# Fitting a minibinder to signal recognition particle 19 kDa protein

The surface covered by this binder combined a loop rich in aromatic and other nonpolar side chains with a neighboring helix, and it was dotted with lysines and arginines. It belonged to the signal recognition particle 19 kDa protein from Ignisphaera. All structures and binding effects here were model predictions, and experiments might show something different.

Target sequence: MSKEVREREYVVWPQYFDCDLSRKYGRKVSRELCVSKPSIKEIELACLELGFECRVNDSKLYPRSWFVTRGCVYIRCNTSKSSLLKLLAKKLQEIRQKRGAK

Starting minibinder, 93 residues: QSAEERARLLDEMIRRYERLNEKRDYQAIMRLFAEYGRRILGEEGLQRLGREVVDALPPPEEEEEDEEAVFAAQAEPFLKKVAKWVKKKLKQQ

Backbone model:
Amino acid sequence: MSKEVREREYVVWPQYFDCDLSRKYGRKVSRELCVSKPSIKEIELACLELGFECRVNDSKLYPRSWFVTRGCVYIRCNTSKSSLLKLLAKKLQEIRQKRGAK
Amino acid sequence: QSAEERARLLDEMIRRYERLNEKRDYQAIMRLFAEYGRRILGEEGLQRLGREVVDALPPPEEEEEDEEAVFAAQAEPFLKKVAKWVKKKLKQQ
């Protein structure tokens, strides 16, 4: 199934996982699955730990929060975007727990 | 600091906006507004402006395929209004 399934490249914005933002400004996961001010580096690390290939653009702006921060990650996977976002959200929380206090 | 410097920055921003708008380079327009908005209004002022701009957009959809492309398709007349709003707001200070 793996090689024949169409992989898609999704644009993933840090705002998707930011518990400091309402959904109007870009959050796409519940507040129970988010972290404060996630970084592009953390998303890249989450991709590595989950086994996804990714690339970073550090200058693009998310339209609904263009005034907050910049950057996004392009992630290749064969799952739905919603499934990918849940995996990433949980991994980001794991990464924050392993670091302990911020 | 000075009204003259603020007016100069605003004029510069508008000229650059017009060139970028001809090219429909909406990423560059957003960067331009963020850069000049921060320089003229400060960080808090930029946040207020940004919220005003975004609050005028249609509600987000949960299953957006490409939000950048959707925004770009809807953005041109809206960004013209933003440029006018920014010009008015900055002249009032």

The binder's second and third helices lay against the target's loop, meeting its Leu61, Pro63, Trp66 and Phe67. The third helix also reached target Lys24 and Tyr25, the binder loop after it passed target Arg64, and the fourth helix met target Lys60 and Pro63.

## The helices over the target's aromatic loop

The first design was F33G/L46F/G50F. Binder Phe33 had rested on target Trp66 and binder Leu46 on target Trp66 and Phe67, a pair that binder Gly50 only grazed. The predicted effect on binding was unfavorable, so the starting design stayed. Both new phenylalanines reached that pair, but the binder shifted and lost hydrogen bonds to target Tyr25 and the Phe67 backbone. The added bulk may have pushed the third helix out of place.

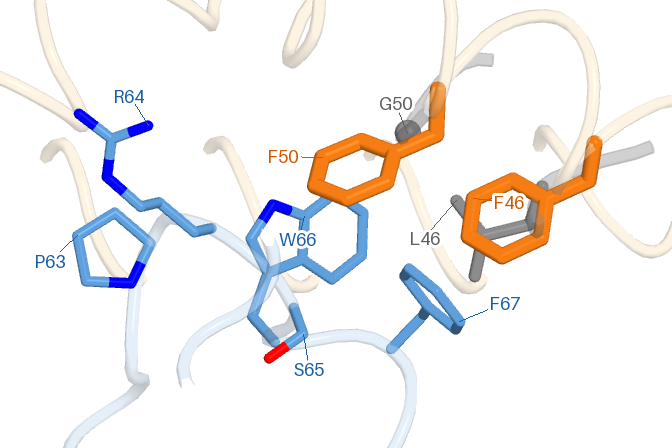
G50F and L46F near target Arg64, Trp66 and Phe67, with old side chains in gray, new ones in orange and target residues in blue. Here and below, any dashes link polar atoms that lie close in one sampled model; the discussion ignores those that don't recur across predictions.

R31F/Q47E/P58S replaced binder Arg31, which lay on target Leu61, binder Gln47, which hydrogen-bonded to the backbone of target Phe67, and binder Pro58, whose backbone bonded to target Arg64. The modelled complex was about as stable as before, and the replacements were not kept. Binder Phe31 spread across target Ser59, Leu61 and Arg70. Both hydrogen bonds disappeared, but the backbone of binder Pro60 took over the one to target Arg64, so gains and losses plausibly cancelled.

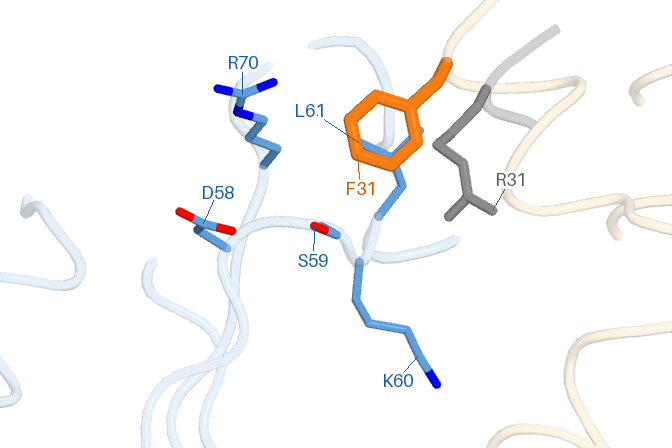
R31F beside target Ser59, Leu61 and Arg70.

In A7R/R51P/F71M, binder Ala7 had no lasting target contact, binder Arg51 had lain against target Tyr25 and Phe67, and binder Phe71 against target Pro63. The set was predicted to hinder binding severely and was dropped. The binder could not be placed reliably, leaving no contacts to inspect. Proline lacks the backbone hydrogen that a helix uses, which made R51P a reasonable suspect.

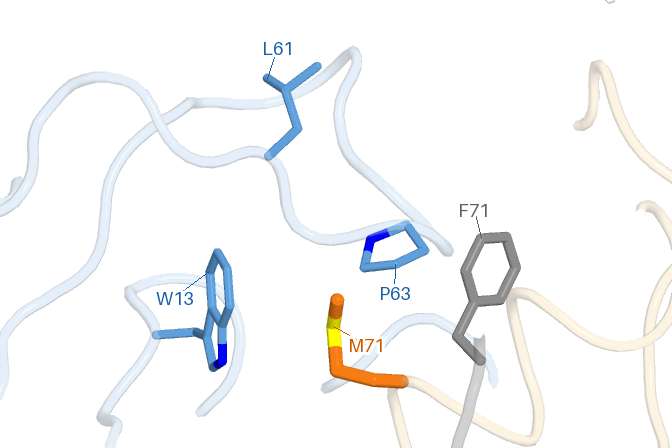
F71M near target Trp13, Leu61 and Pro63.

V54E/D55A/E67V changed binder Val54, which touched target Tyr25 and Arg64, and binder Asp55, which formed a salt bridge with target Lys24 and a hydrogen bond with Tyr25. Binder Glu67 had no regular partner. The design was expected to impair binding greatly and was set aside, with no dependable arrangement emerging. Putting charge into a nonpolar contact while removing the polar anchor beside it may have undone this end of the helix's grip.

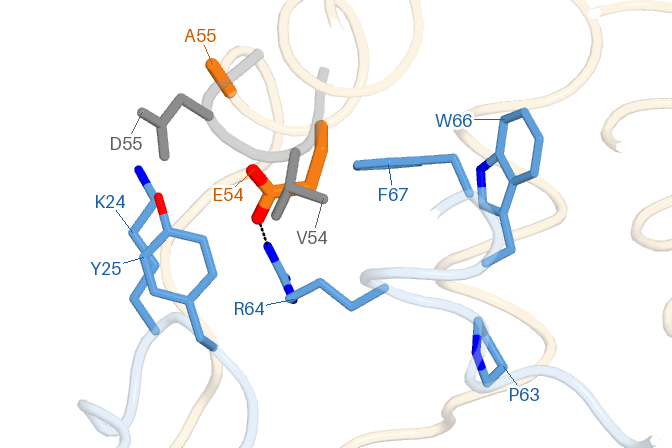
V54E and D55A near target Lys24, Tyr25 and Arg64.

Q27L/R31K/R38Y fell within the second helix. Binder Gln27 had touched target Lys60 and hydrogen-bonded to the backbone of target Leu61, where binder Arg31 also rested, while binder Arg38 brushed target Phe67. The computed effect on binding was strongly unfavorable, and the start remained the best design so far. The binder's position became uncertain. Leucine cannot make glutamine's side-chain hydrogen bond, which offered one possible cause.

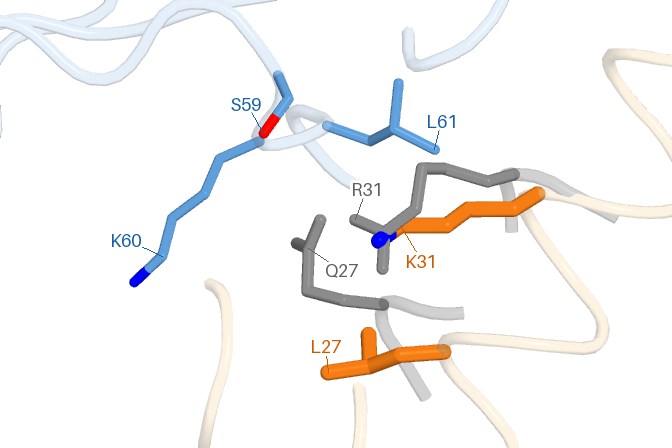
Q27L and R31K beside target Ser59, Lys60 and Leu61.

R31D/E67Y/F71N altered the binder's Arg31 and Phe71, partners of target Leu61 and Pro63 respectively, along with its unengaged Glu67. It destabilized the modelled complex and was not kept. Binder Asp31 formed a salt bridge with target Arg70, and binder Tyr67 reached target Pro63 as binder Asn71 let go. An exposed charge pair may have been poor compensation for the packing given up.

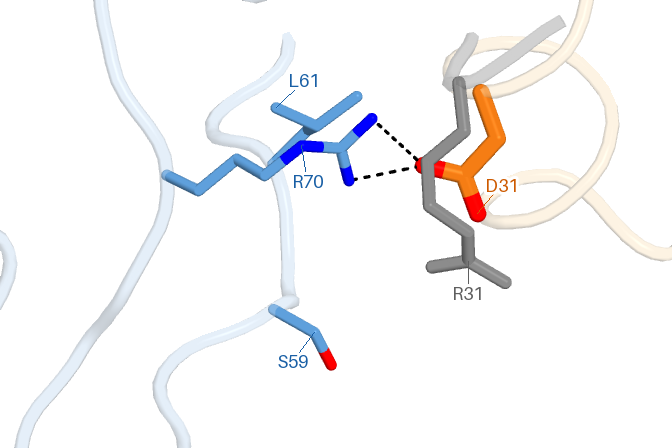
R31D with target Ser59, Leu61 and Arg70.

Q27R/L46E/E67D replaced binder Gln27, at target Lys60 and Leu61, binder Leu46, at target Trp66 and Phe67, and the free binder Glu67. It was predicted to hinder binding and was discarded. Binder Arg27 held no contact. Binder Glu46 hydrogen-bonded to target Trp66, but binder Met30 came off that ring and binder Gln47 lost its hydrogen bond. A carboxylate probably suited the aromatic patch poorly, though the loss of binder Gln27 could have mattered as much.

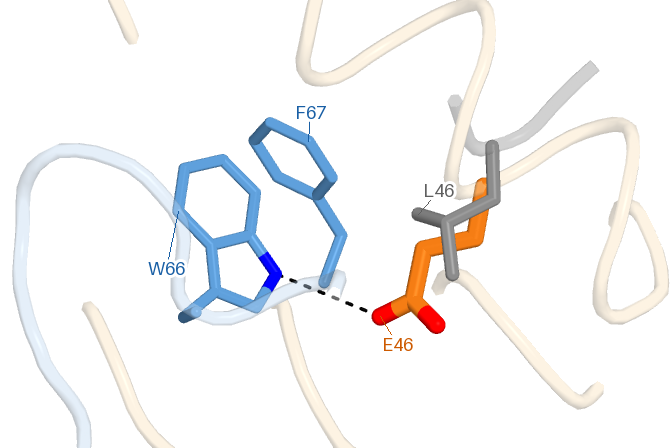
L46E beside target Trp66 and Phe67.

In M30I/R51G/P58Q, binder Met30 had spanned target Leu61, Pro63 and Trp66, binder Arg51 had covered target Tyr25 and Phe67, and binder Pro58 had bonded to target Arg64. Predicted binding was badly impaired, and the design was dropped without yielding a trustworthy placement. Isoleucine has less reach than methionine, and glycine both removes a side chain and loosens a helix, so either could have contributed.

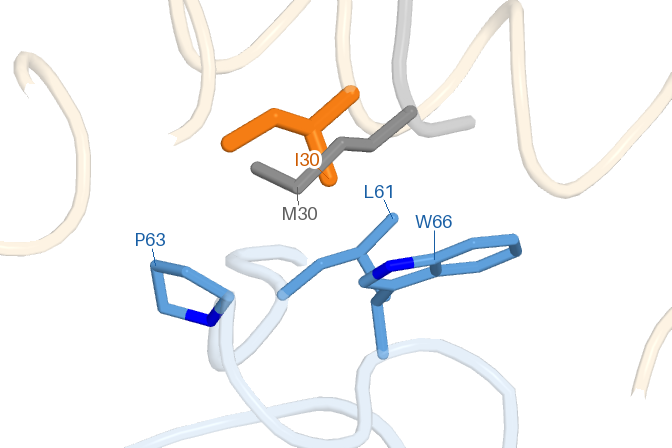
M30I among target Leu61, Pro63 and Trp66.

## Around target Tyr25, Pro63 and Arg64

L46F/V54A/E67D enlarged binder Leu46, which lay on target Trp66 and Phe67, trimmed binder Val54, which lay on target Tyr25 and Arg64, and shortened the unpaired binder Glu67. The effect on predicted binding was unfavorable, and the start was retained. Binder Phe46 kept both aromatic partners, whereas binder Ala54 reached only target Tyr25. The larger ring apparently added nothing to make up for that loss.

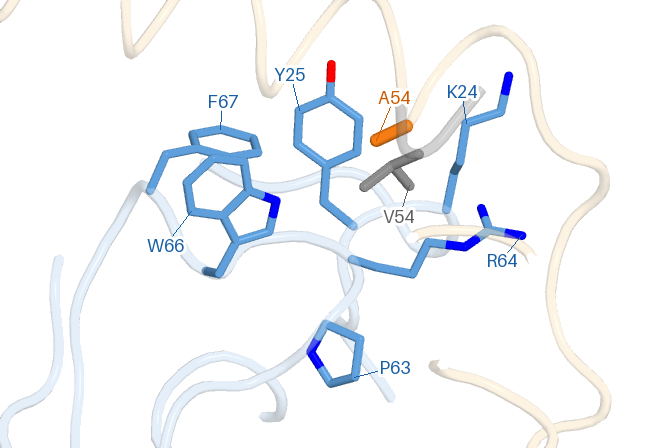
V54A near target Lys24, Tyr25 and Arg64.

R51I/P59W/E67L replaced binder Arg51, on target Tyr25 and Phe67, binder Pro59, which skimmed target Arg64, and the free binder Glu67. It greatly destabilized the predicted complex and was set aside. With no reliable structure, contacts could not explain the result. Still, all three designs that had removed binder Arg51 had fared very poorly, hinting that its long, helix-friendly side chain mattered.

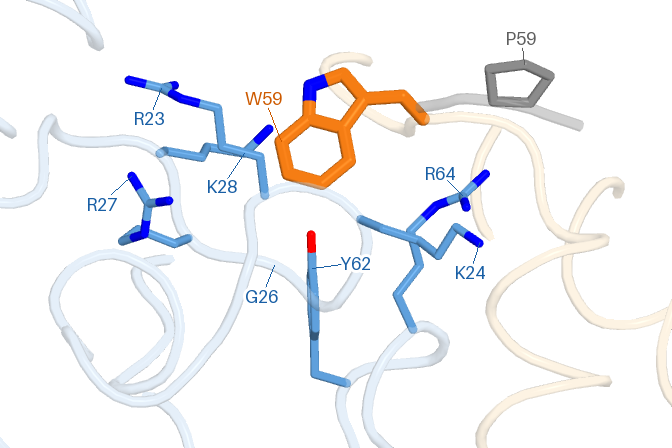
P59W, with the variant laid onto the earlier design's pose, near target Lys24, Lys28, Tyr62 and Arg64.

In K23A/F71H/Q74R, only binder Phe71 had a steady partner, target Pro63. The set was predicted to help binding and became the best design so far, the base for what followed. Binder His71 only brushed target Trp13 and Pro63, and the other new side chains made no lasting contact. In the binder's loop, Pro60 gained a backbone hydrogen bond and Glu62 a salt bridge, both with target Arg64, while binder Phe33 left target Trp66. The benefit may have been indirect, and no single replacement could be credited.

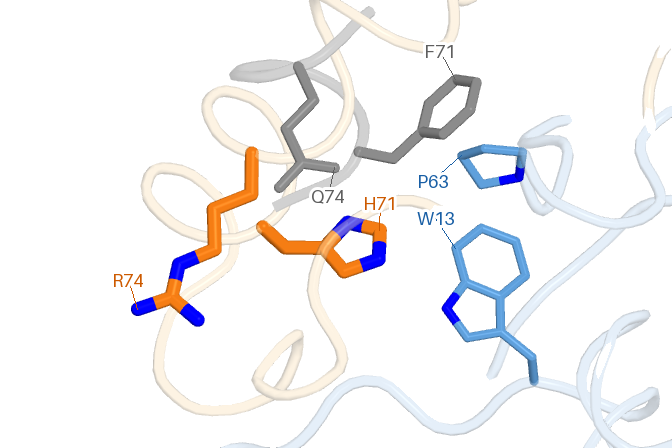
F71H and Q74R, with the old binder laid onto the new pose, near target Trp13 and Pro63.

L46I/G50I/P60E changed binder Leu46, then resting on target Trp66, binder Gly50, at the fringe of target Trp66 and Phe67, and binder Pro60, bonded to target Arg64. It made little difference to expected binding and was not carried forward. Binder Glu60 formed salt bridges with target Lys28 and Arg64 and a hydrogen bond with target Tyr62, and binder Ile50 covered the aromatic pair. However, the binder's Ile46 and Arg31 lost their packing and its Gln47 lost a hydrogen bond, which likely offset those gains.

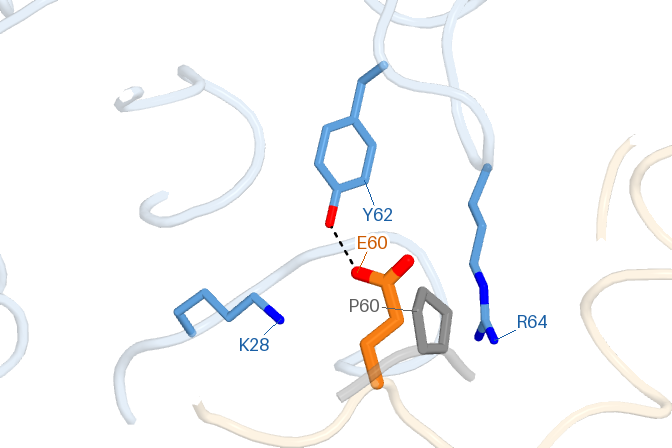
P60E, with the old binder laid onto the new pose, near target Lys28, Tyr62 and Arg64.

Before R51P/E62D/W85F, binder Arg51 lay on target Tyr25 and Phe67, binder Glu62 paired with target Arg64, and binder Trp85 had no regular target partner. The predicted effect was strongly unfavorable, so the set was dropped. Binder Pro51 still touched both rings, but the binder moved, its Asp62 and Pro60 no longer bonded to target Arg64, and its Glu68 lost a salt bridge with target Lys60. A distorted helix and a shorter acidic side chain were both plausible causes.

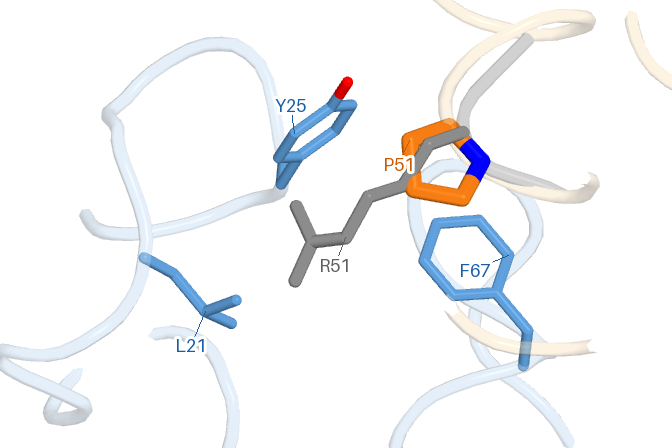
R51P near target Leu21, Tyr25 and Phe67.

## The packing around target Trp66 and the helices behind it

R31Q/F33N/A75F replaced binder Arg31, on target Ser59 and Leu61, binder Phe33, by then disengaged, and binder Ala75, on target Pro63. It stabilized the modelled complex and became the best design so far. The binder settled differently, with its Gln31 hydrogen-bonding to the backbone of target Ser59 while still touching Leu61. Binder Asn33 and Phe75 both met target Trp66, and binder Met30 regained target Leu61 and Pro63. Fuller enclosure of the tryptophan and the new hydrogen bond may both have helped.

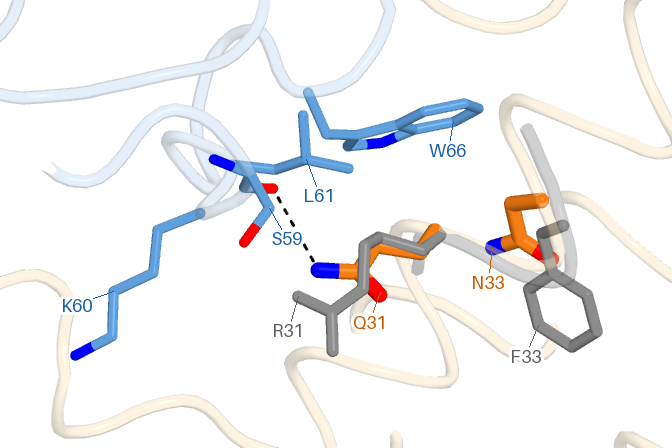
R31Q and F33N near target Ser59, Leu61 and Trp66.

Q31R/R51P/F75A changed binder Gln31, at target Ser59 and Leu61, binder Arg51, at target Tyr25 and Phe67, and binder Phe75, at target Trp66. It was predicted to hinder binding and was not kept. Binder Arg31 packed without the hydrogen bond, binder Pro51 held only target Phe67, and binder Ala75 fell out of contact. Each position gave something up, so the cost may have been shared.

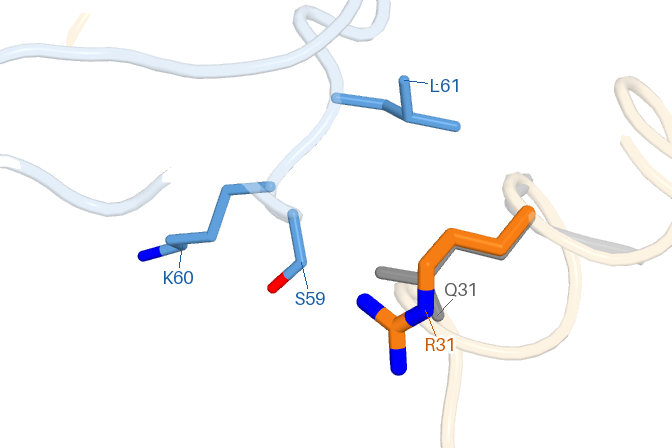
Q31R beside target Ser59, Lys60 and Leu61.

E22A/P77L/A83K involved the binder's Glu22 in the first helix and its Pro77 and Ala83 in the fourth, none in sustained contact with the target. Predicted binding improved, making this the best design so far. The new side chains also stayed off the target, yet binder Asp55 exchanged its salt bridge with target Lys24 for a backbone hydrogen bond, binder Leu57 bonded to the same lysine, and binder Glu65 paired with target Lys81. Removing a helical proline may have steadied the fold, although the contacts did not establish a cause.

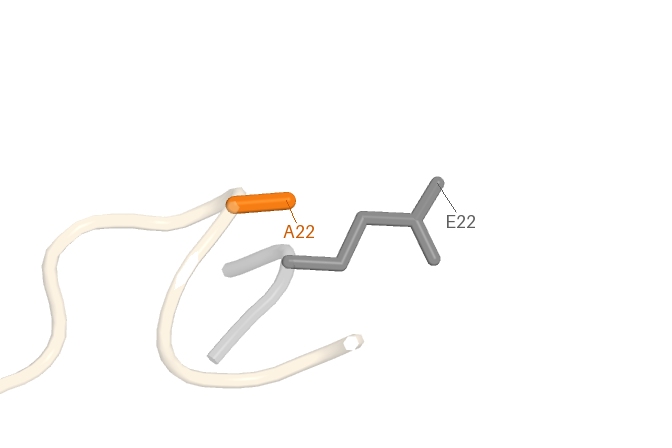
E22A, with no target residue close enough to be drawn.

In N33F/L46M/F75A, all three old binder residues had touched target Trp66, with binder Leu46 also on target Phe67 and binder Phe75 on target Pro63. The computed effect on binding was unfavorable, and the design was dropped. Binder Phe33 and Met46 kept their predecessors' partners, but binder Ala75 kept neither. The binder shifted and lost backbone hydrogen bonds to target Lys24 and Arg64, suggesting that its ring at position 75 had helped seat it.

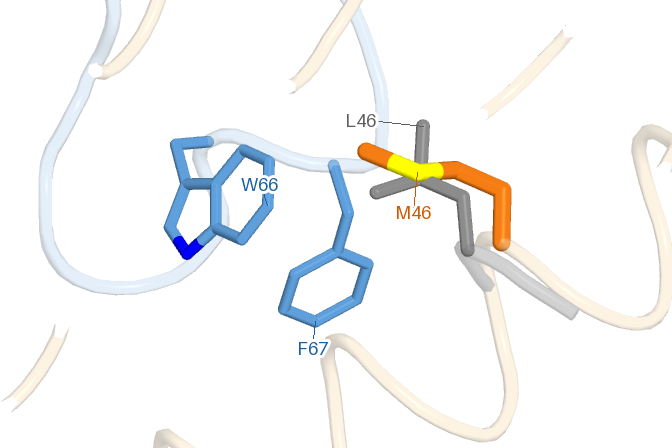
L46M beside target Trp66 and Phe67.

L46I/E67Q/F75V replaced binder Leu46, on target Trp66 and Phe67, binder Glu67, just reaching target Pro63, and binder Phe75, on target Pro63 and Trp66. It greatly destabilized the predicted complex and was discarded. Binder Ile46 retained only target Trp66, the other new residues had no stable contact, and backbone hydrogen bonds to target Lys24 and Arg64 were again lost. Isoleucine and valine branch close to the backbone and probably lacked the reach of the side chains they replaced.

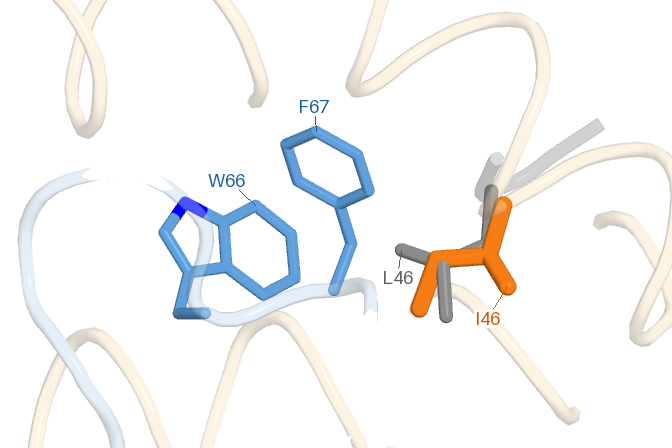
L46I beside target Trp66 and Phe67.

## The interface as a whole

The best design overall combined K23A/F71H/Q74R, R31Q/F33N/A75F and E22A/P77L/A83K. It was predicted to bind far better than the start, and its interface was modelled with confidence.

Final sequence: QSAEERARLLDEMIRRYERLNAARDYQAIMQLNAEYGRRILGEEGLQRLGREVVDALPPPEEEEEDEEAVHAARFELFLKKVKKWVKKKLKQQ

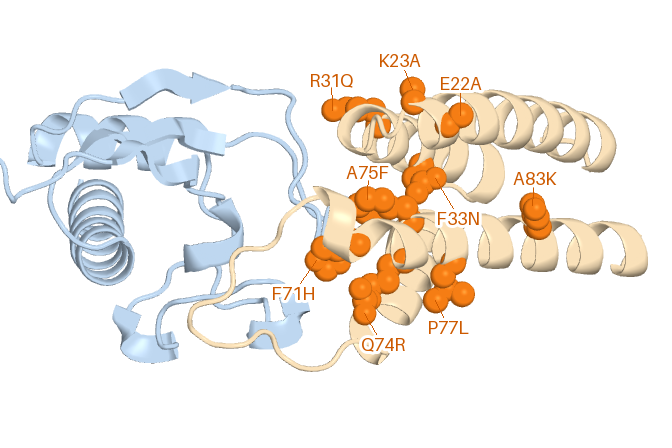
The whole final complex, with the target in pale blue, the binder in pale orange and side chains that differ from the start as orange spheres.

Because replacements always came in groups, preferences at single positions remained inferences. The predictions favored nonpolar side chains with enough reach to cover the target's Leu61, Pro63, Trp66 and Phe67, supplied by the binder's Met30, Leu46 and Phe75. Every design that removed binder Phe75 fared worse. So did every one that replaced the long Arg51 or the compact, nonpolar Val54, the binder residues lying against target Tyr25.

Around that core, the predictions favored glutamines at binder positions 27, 31 and 47, hydrogen-bonded to the target's backbone, although positions 31 and 47 tolerated some change. They also favored binder Asp55 beside target Tyr25, and a binder loop whose backbone engaged target Lys24 and Arg64. They argued against proline or glycine at binder position 51, a negative charge at 46 or 54, a small side chain at 75, and new salt bridges gained at the expense of packing on the target's aromatic loop.